# Fitting an antibody to a LytTR-type domain

How can one binding surface satisfy charged, polar and oily groups that lie side by side? That is the problem posed by this site on an HTH LytTR-type domain-containing protein from Bacteroidota. Its strands and loops mix lysines and a glutamate with histidines, hydroxyl groups and hydrophobic side chains.

Target sequence: MRTHTNQMPNASKIAYPYLFEKCPPELADKPKYNVTIPTGDILFIEAQVNYSVIYQHHKPAKVFSITIKNLLPRLEAKANHFIRVHKAYIINIHYVAEYTNKFIILKSGKSIPISKRRWKEVNNALSTFGFYVKAA

Starting antibody Fv: VH: EVQLQQSGPVLVKPGASVKISCKASGYNFLMNNMHWVRQSNGKSLEWIGRIIPYEAKASYKHNFKDKASLTVDKSSSTAYMELHSLTSEDSAVYYCAREQLEYWGQGTTLTVSS VL: QAVVTQESALTTSPGETVTLTCRSSTGTVADKEYFNWVQEKPDHLFTGLIAGTANRLPGVPARFSGSLIGDKAALTITGAQTEDEAIYFCALYSDLKYVFGGGTKLTVL

In silico complex, binder last:
Amino acid sequence: MRTHTNQMPNASKIAYPYLFEKCPPELADKPKYNVTIPTGDILFIEAQVNYSVIYQHHKPAKVFSITIKNLLPRLEAKANHFIRVHKAYIINIHYVAEYTNKFIILKSGKSIPISKRRWKEVNNALSTFGFYVKAA
Amino acid sequence: EVQLQQSGPVLVKPGASVKISCKASGYNFLMNNMHWVRQSNGKSLEWIGRIIPYEAKASYKHNFKDKASLTVDKSSSTAYMELHSLTSEDSAVYYCAREQLEYWGQGTTLTVSS
Amino acid sequence: QAVVTQESALTTSPGETVTLTCRSSTGTVADKEYFNWVQEKPDHLFTGLIAGTANRLPGVPARFSGSLIGDKAALTITGAQTEDEAIYFCALYSDLKYVFGGGTKLTVL
């Protein structure tokens, strides 16, 4: 089990670019409204068929009519701390508490599975952000 | 439908050990952590520990480290808590609860009586 | 070591909006800390309502919402119903551990 106290800044204290600057995708579960989401507020994103559920730090999740496949390039254009870990999940590395080769436990206590084929990429990314395997 | 089914009530004498079961159904047992909580005096909730079923790895609140032992049986999707060296102060209702406390077992009443 | 504090009791009426609060003794909601809300109904029936401070769990009625107000977590019931009479626990998730508040008994008259 790998654990590490990451000394990255508090996400709520840093001004992050917005995921959608103009004309966001329509919210799947509500009437149209203009919604901005700072990238630093994003904990993880879950795929639901043709929708993405964006879970936020201390804020309610929001559902958008966009796939995580199409959402990932938008995130990568704005920040280097997002990674797709599973066919159904993108995570924000800033909110990782611990991980194994099978799953990530976020600081909120949510467990996110890691696809077997993505493990090497995920481990490399987490190591770059200062997560290390501790001796058993 | 997610269900956590716990074993029935237990009456034991001081000094005994007891093993409480929590059988999970309706979700991926191995990929969701399980927490154990007790309720004393019908009000106070106290977190005991957590087990990661896939790793079979437990962690405990410091005062339960020598009192409780958490295990799993992966093949039956069942979590277990064994309580050791029981005293009357351990009399309570014990619960299993999934990951973010979203689903709870029905509780197991433990009575330790001389 | 954190102590989580809640109101011991609150009374409301059907149709009213009521807010329950939850505060950690450390006085701040750090970026590593989250609050969950759990409902206890008679006969030890526990149900999760809110996780991650603000995320309503599946199957929970829309009248329940979670938020962060200053250094306190809040559970708001908009349009309280008689079946909402229950005990509500706040649980702080910090450092991979839970710490529970003492619970708030909500009476709906």

All structures and binding effects here are model predictions, not experimental findings. Numbering is sequential along each chain, and binder residues are labelled heavy-chain or light-chain. Each design is made from and compared with the reference, the best design so far, initially the starting Fv.

## 1. Heavy-chain E55V

Problem: Heavy-chain E55, in CDR-H2, rests against target T100. Is the E55V variant predicted to be a poorer binder than the reference?

Solution: Yes, a far poorer one, and the reference stays. No reliable binding pose emerges. Valine is short and nonpolar, so this loop may need glutamate's reach or charge.

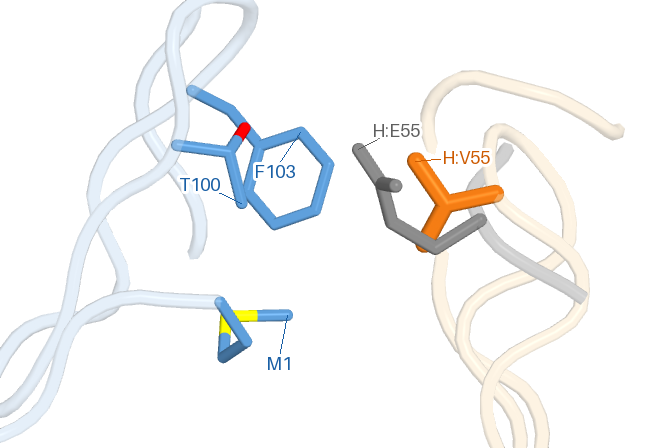
Heavy-chain E55V overlaid on the earlier pose near target M1, T100 and F103, with the old side chain gray, the new one orange and target residues blue. In every panel, a dashed line is a polar contact in that particular model; the text counts only contacts that most of the models share.

## 2. Heavy-chain R50T

Problem: Heavy-chain R50, in CDR-H2, forms a salt bridge with target E98. Any predicted binding penalty from R50T?

Solution: Yes, a large penalty, so the mutation is dropped. The model cannot place the variant with confidence. Threonine lacks arginine's length and positive charge, suggesting that the salt bridge anchors the complex.

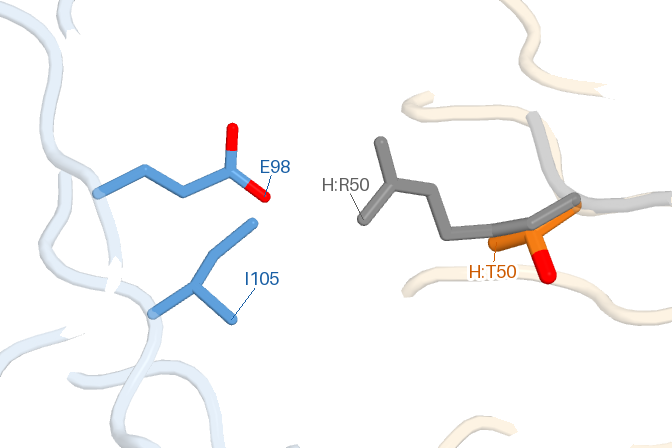
Heavy-chain R50T overlaid on the earlier pose, with target E98 and I105.

## 3. Heavy-chain R50V and E55T, light-chain A54E

Problem: Heavy-chain R50 pairs with target E98, and heavy-chain E55 touches target T100. Light-chain A54, in CDR-L2, lies against target K59 and P60. How do R50V, E55T and A54E alter modelled recognition of the target?

Solution: Predicted recognition worsens sharply, and the reference stands. The pose is too uncertain to show contacts. Both heavy-chain positions have already proved sensitive, so little can be concluded about A54E.

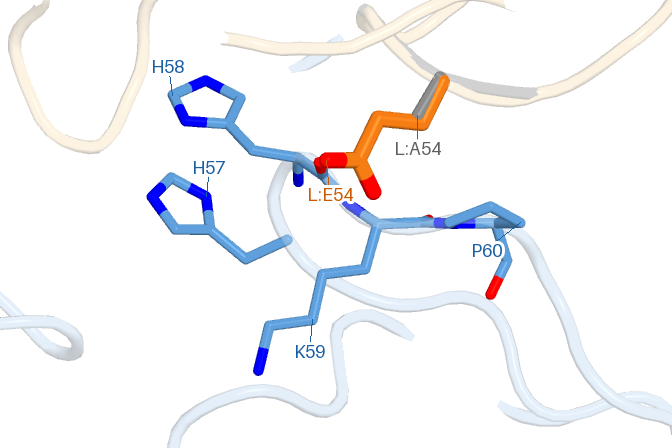
Light-chain A54E overlaid on the earlier pose, with target H57, H58, K59 and P60.

## 4. Heavy-chain E99R, light-chain D31E and G52L

Problem: Heavy-chain E99, in CDR-H3, contacts target K110 and hydrogen-bonds to the side chain and backbone of target S111. Light-chain D31 grazes target H57 and K107, and light-chain G52 grazes target H58. Is the variant with E99R, D31E and G52L expected to bind worse than the reference?

Solution: Yes, far worse in the prediction, and none is kept. There is no dependable pose. Replacing a hydrogen-bond acceptor with a positive group beside target K110 is a plausible cause, though the light-chain mutations may contribute.

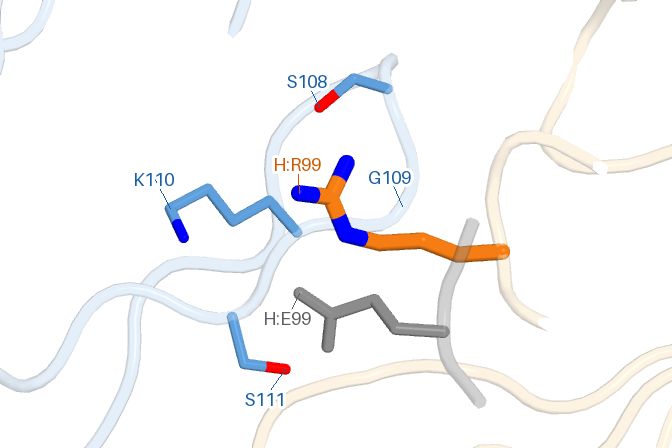
Heavy-chain E99R with target S108, G109, K110 and S111.

## 5. Heavy-chain N33E and Y54E, light-chain G52I

Problem: Heavy-chain N33, in CDR-H1, skims target I105 and S111, while heavy-chain Y54, in CDR-H2, leans on target K102. Light-chain G52 just reaches target H58. Do N33E, Y54E and G52I make a poorer predicted binder than the reference?

Solution: Yes, a much poorer one, which is discarded. The complex no longer settles convincingly. New charge near hydrophobic target I105 may be costly, or isoleucine may crowd the space that glycine leaves; the effects cannot be separated.

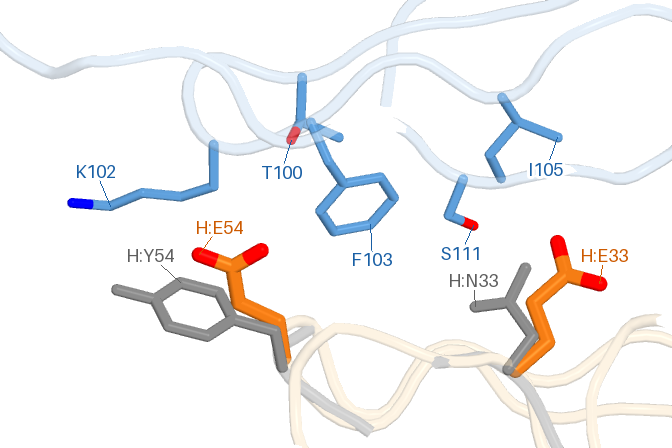
Heavy-chain Y54E and N33E overlaid on the earlier pose, with target T100, K102, F103, I105 and S111.

## 6. Light-chain Y34W

Problem: Light-chain Y34, in CDR-L1, nestles among target L43, H57, H58, K107 and S108, and hydrogen-bonds to H57. Any modelled binding penalty from Y34W?

Solution: Yes, a predicted penalty, so tyrosine stays. Tryptophan reaches target Y95 but gives up L43 and the H57 hydrogen bond. Light-chain T53 gains a hydrogen bond to target H58, while heavy-chain Q100 loses one to target S108. The larger ring probably fits this spot less well.

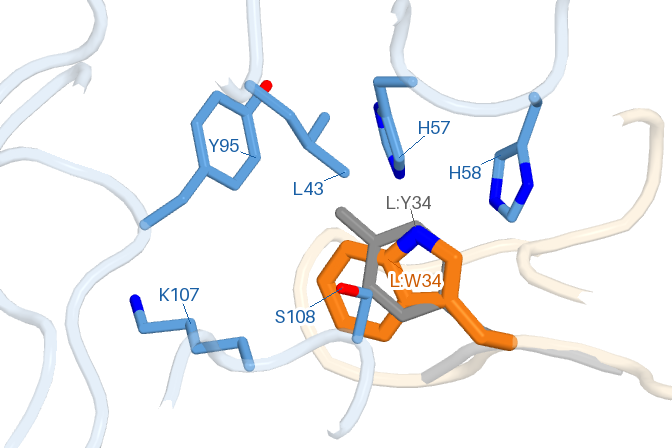
Light-chain Y34W with target L43, H57, H58, Y95, K107 and S108.

## 7. Light-chain A30Q

Problem: Light-chain A30, in CDR-L1, has only glancing contact with target H58. How does A30Q alter predicted recognition?

Solution: Recognition is essentially unchanged in the model, and the reference remains. Glutamine also only brushes target H58, so its amide apparently finds no partner at this edge of the interface.

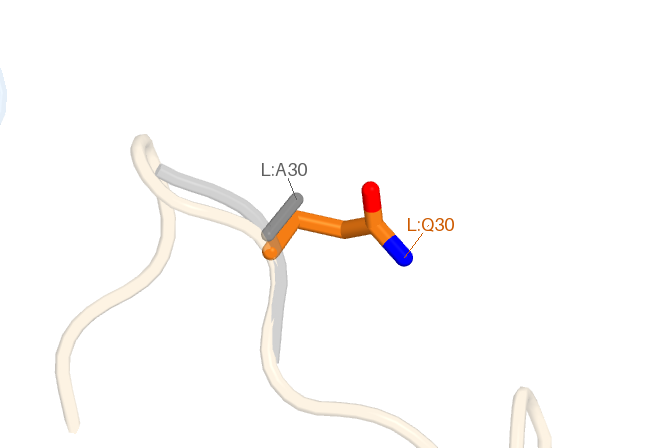
Light-chain A30Q, with no target residue close enough to draw.

## 8. Heavy-chain Y54I, light-chain V29T and L96R

Problem: Heavy-chain Y54 contacts target K102. Light-chain V29 grazes target H58, and light-chain L96, in CDR-L3, rests on target E98. Is the variant with Y54I, V29T and L96R predicted to bind worse than the reference?

Solution: No, their predicted binding is comparable, and the mutations are not adopted. Heavy-chain I54 touches target K102 and F103, while light-chain T29 has no lasting contact. Light-chain R96 meets target T3 and forms a salt bridge with E98. Hydrogen bonds also link heavy-chain N33 to target S111 and light-chain T53 to target H58. These additions bring no net gain, perhaps because heavy-chain R50 already pairs with target E98.

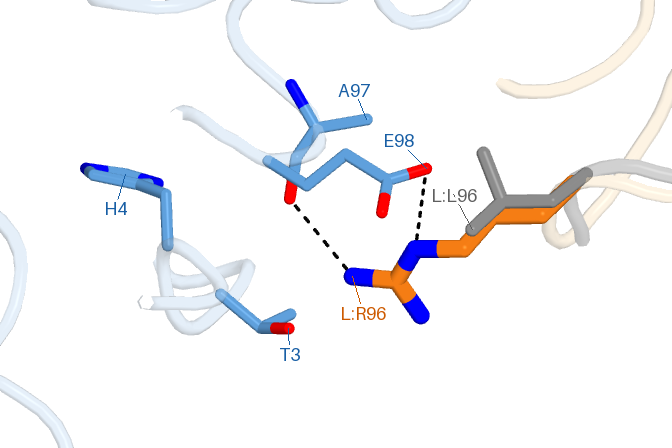
Light-chain L96R with target T3, H4, A97 and E98.

## 9. Heavy-chain Q100D

Problem: Heavy-chain Q100, in CDR-H3, hydrogen-bonds to the backbone of target S108 and lies along G109 and K110. Is the Q100D variant a poorer predicted binder than the reference?

Solution: Yes, by a wide margin, so glutamine is retained. No trustworthy pose is found. Aspartate is shorter and charged, and may be hard to accommodate between the target backbone and the already acidic heavy-chain E99.

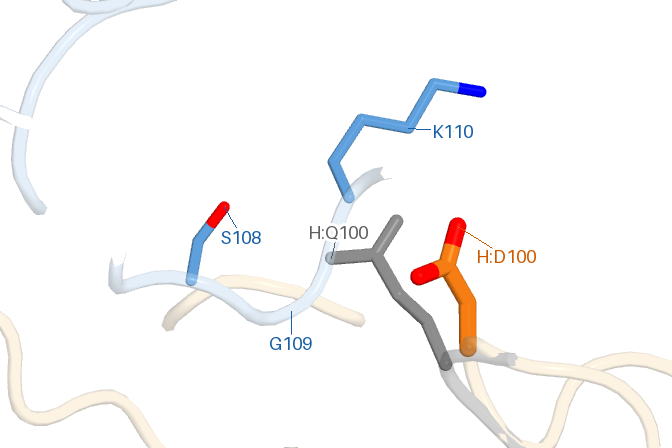
Heavy-chain Q100D overlaid on the earlier pose, with target S108, G109 and K110.

## 10. Heavy-chain N33L, light-chain A30T and K32D

Problem: Heavy-chain N33 skims target I105 and S111. In CDR-L1, light-chain A30 grazes target H58, and light-chain K32 sits against target K107. Any predicted binding penalty from N33L, A30T and K32D?

Solution: None; the model gives a bonus, and this becomes the reference. Light-chain D32 forms a salt bridge with target K107. Heavy-chain L33 lightly touches target I105 and G109, and light-chain T30 still grazes target H58.

Elsewhere, heavy-chain M31 and Y54 gain contact with target K102 and F103 respectively, and heavy-chain E55 hydrogen-bonds to target T100. Heavy-chain Q100 loses its target S108 hydrogen bond and K110 contact, so those appear dispensable. Replacing like charges with an opposite pair is a likely benefit, but no design isolates it.

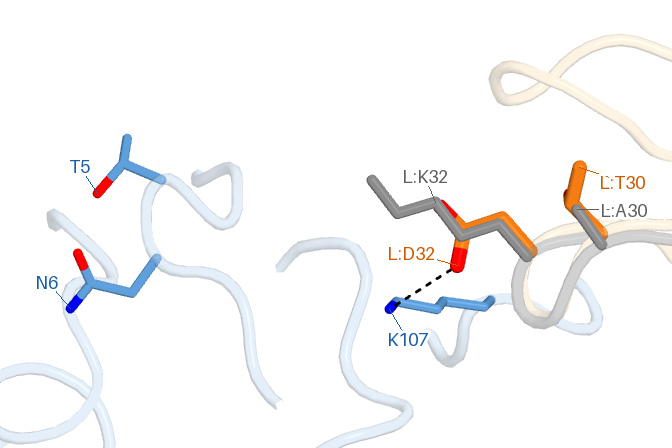
Light-chain K32D and A30T with target T5, N6 and K107.

## 11. Heavy-chain E55N

Problem: Heavy-chain E55 now hydrogen-bonds to target T100. How does E55N alter modelled recognition?

Solution: Predicted recognition worsens, and glutamate stays. Asparagine loses that bond and touches target A136 instead, while heavy-chain L33 settles against target I105. Together with design 1, this suggests that polarity alone is insufficient and that the carboxylate's reach or charge matters.

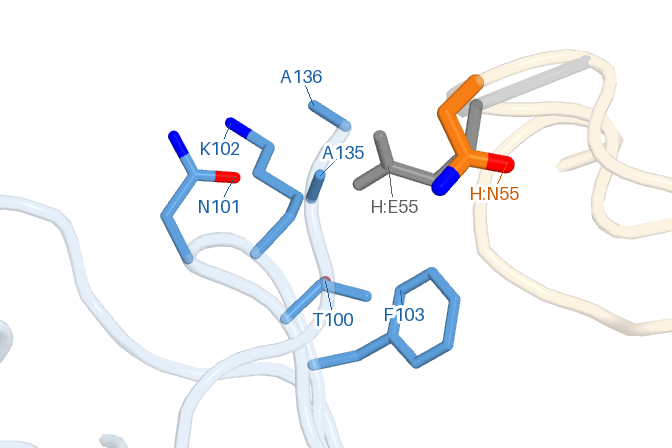
Heavy-chain E55N with target T100, N101, K102, F103, A135 and A136.

## 12. Heavy-chain R50K, light-chain Y34V and L96Q

Problem: Heavy-chain R50 and light-chain L96 both meet target E98. Light-chain Y34 sits among target L43, H57, H58, K107 and S108. Is the variant with R50K, Y34V and L96Q expected to bind worse than the reference?

Solution: Yes, it is predicted to be worse and is set aside. Heavy-chain K50 hardly reaches target E98, light-chain V34 keeps only target S108, and light-chain Q96 shifts to target A97. Gains elsewhere, including a hydrogen bond from the light-chain D31 backbone to target H57, do not compensate. The lost salt bridge and the lost ring could each be responsible.

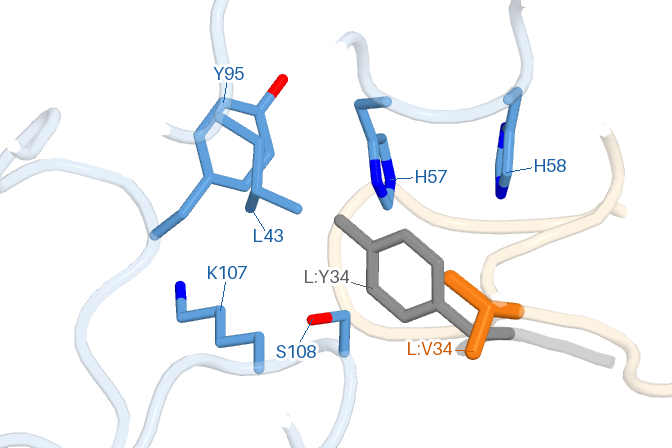
Light-chain Y34V with target L43, H57, H58, Y95, K107 and S108.

## 13. Light-chain Y34H

Problem: Light-chain Y34 combines broad packing, from target L43 to S108, with a hydrogen bond to target H57. Is the Y34H variant a poorer predicted binder than the reference?

Solution: Yes, a poorer one, and it is not kept. Histidine preserves the bond to target H57 and adds one to the K107 backbone, but loses L43. Light-chain D31 reaches target Y95, and light-chain T53 bonds to target H58. Since both larger and smaller rings fall short, tyrosine's size and shape seem to matter beyond its hydrogen bond.

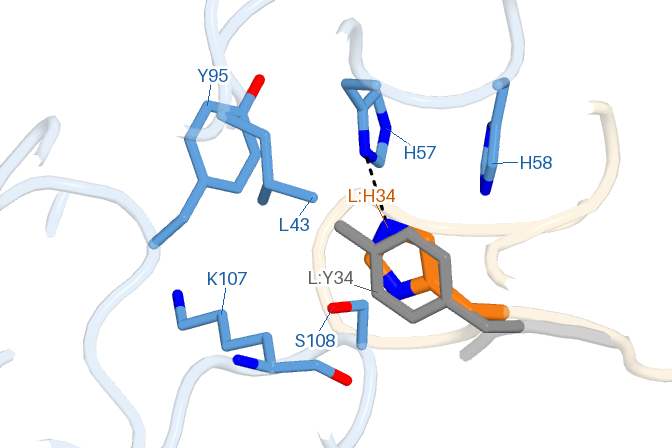
Light-chain Y34H with target L43, H57, H58, Y95, K107 and S108.

## 14. Heavy-chain L30R and R50F, light-chain N55D

Problem: Heavy-chain L30 brushes target F103, and heavy-chain R50 pairs with target E98. Light-chain N55, in CDR-L2, hydrogen-bonds to the backbone of target A61. Any computed binding penalty from L30R, R50F and N55D?

Solution: Yes, a large predicted penalty, and the reference holds. The binding arrangement becomes uncertain. Phenylalanine cannot form the salt bridge, which could suffice given design 2, but the other mutations are untested alone.

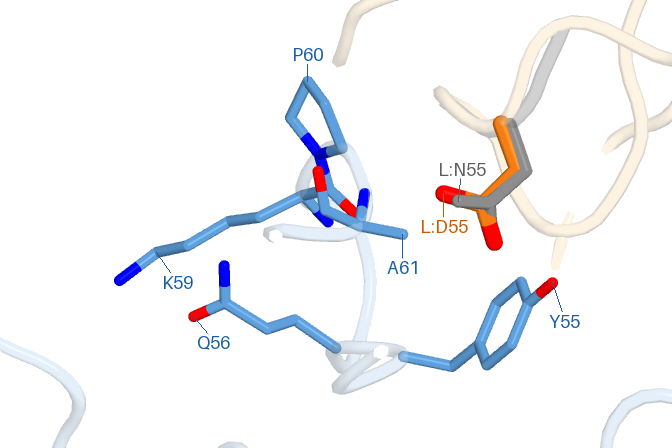
Light-chain N55D overlaid on the earlier pose, with target Y55, Q56, K59, P60 and A61.

## 15. Light-chain Y93L

Problem: Light-chain Y93, in CDR-L3, covers target K107, S108 and G109. How does Y93L alter predicted recognition?

Solution: Recognition improves in the model, making this the new reference. Leucine itself contacts only target S108, but nearby light-chain L96 gains target A97, I105 and K107. The smaller side chain may let the loop seat more closely.

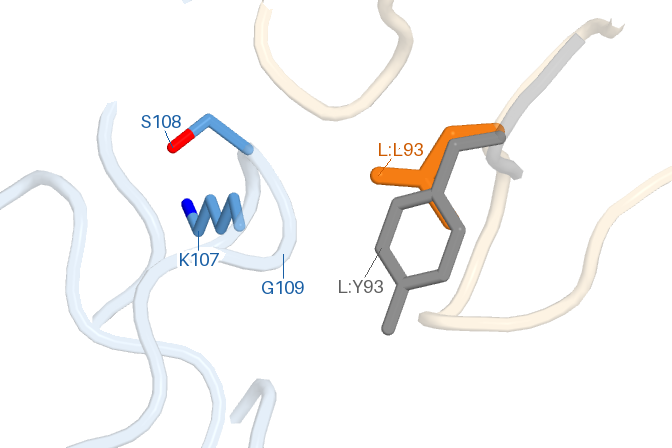
Light-chain Y93L with target K107, S108 and G109.

## 16. Heavy-chain N32D, R50H and Y54A

Problem: Heavy-chain N32, in CDR-H1, grazes target S111. Heavy-chain R50 pairs with target E98, and heavy-chain Y54 lies on target K102 and F103. Is the variant with N32D, R50H and Y54A predicted to bind worse than the reference?

Solution: Yes, predicted binding is worse, and all three are dropped. Heavy-chain D32 still grazes target S111, heavy-chain H50 has no stable partner, and heavy-chain A54 keeps only target F103. Heavy-chain K57 releases target A135 and A136, and light-chain N55 trades target A61 for Y55. A loosened CDR-H2 is a plausible explanation, though no single mutation can be blamed.

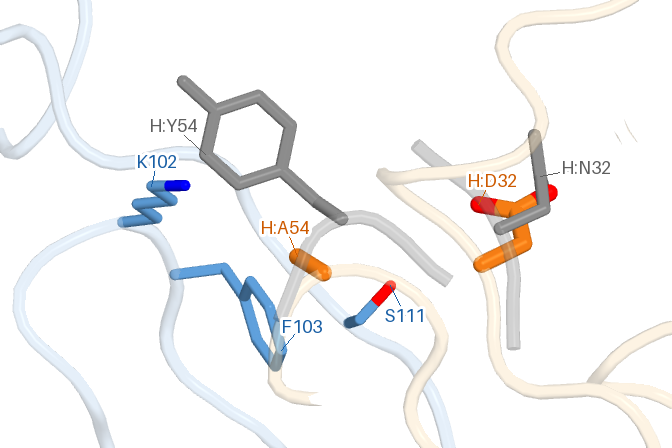
Heavy-chain Y54A and N32D with target K102, F103 and S111.

## 17. Heavy-chain N32L and K57I, light-chain N55M

Problem: Heavy-chain N32 skims target S111. Heavy-chain K57, in CDR-H2, touches target A135 and A136 and hydrogen-bonds to the A135 backbone. Light-chain N55 bonds to the backbone of target A61. Do N32L, K57I and N55M make a poorer predicted binder than the reference?

Solution: No, a better predicted binder, and all three are kept. Heavy-chain L32 brushes target K110 and S111, heavy-chain I57 lies against target A135 and A136, and light-chain M55 meets target Y55. Heavy-chain E55 adds hydrogen bonds to the backbone of target N101 and K102. Nonpolar packing and a better seated glutamate may outweigh the lost polar bonds, but the credit belongs to the set.

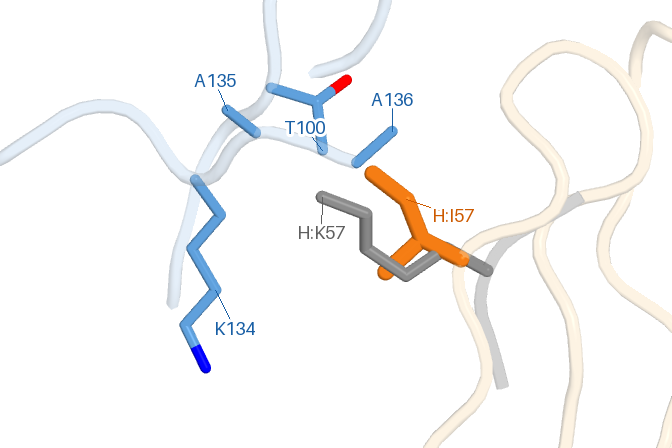
Heavy-chain K57I with target T100, K134, A135 and A136.

## What this target wants

Design 17 is the best overall, with a confidently modelled interface and far better predicted binding than the start. It carries heavy-chain N32L, N33L and K57I, and light-chain A30T, K32D, N55M and Y93L.

Final sequence: VH: EVQLQQSGPVLVKPGASVKISCKASGYNFLMLLMHWVRQSNGKSLEWIGRIIPYEAIASYKHNFKDKASLTVDKSSSTAYMELHSLTSEDSAVYYCAREQLEYWGQGTTLTVSS VL: QAVVTQESALTTSPGETVTLTCRSSTGTVTDDEYFNWVQEKPDHLFTGLIAGTAMRLPGVPARFSGSLIGDKAALTITGAQTEDEAIYFCALLSDLKYVFGGGTKLTVL

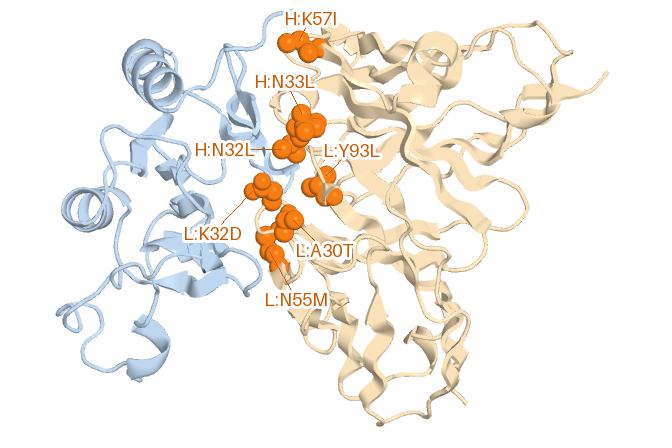
The final complex, with the target pale blue, the binder pale orange and side chains that differ from the start as orange spheres.

The predictions favor well-placed charges: heavy-chain R50 opposite target E98, heavy-chain E55 along target T100 to K102, heavy-chain E99 at target K110 and S111, and light-chain D32 beside target K107. Support is firmest for the first two, which are tested by single mutations.

They also favor tyrosine at light-chain 34, against target H57 and H58, and leucine over tyrosine at light-chain 93. Nonpolar or aromatic side chains at heavy-chain 31, 52 and 54 cover target F103. Hydrophobic residues at heavy-chain 32, 33 and 57 and light-chain 55 appear suitable, though they succeed only in combinations.

The predictions argue against replacing heavy-chain R50, shortening heavy-chain E55, placing aspartate at heavy-chain 100 or resizing the ring at light-chain 34. Extra contacts alone are an unreliable guide, as an added salt bridge to target E98 comes with no net predicted gain.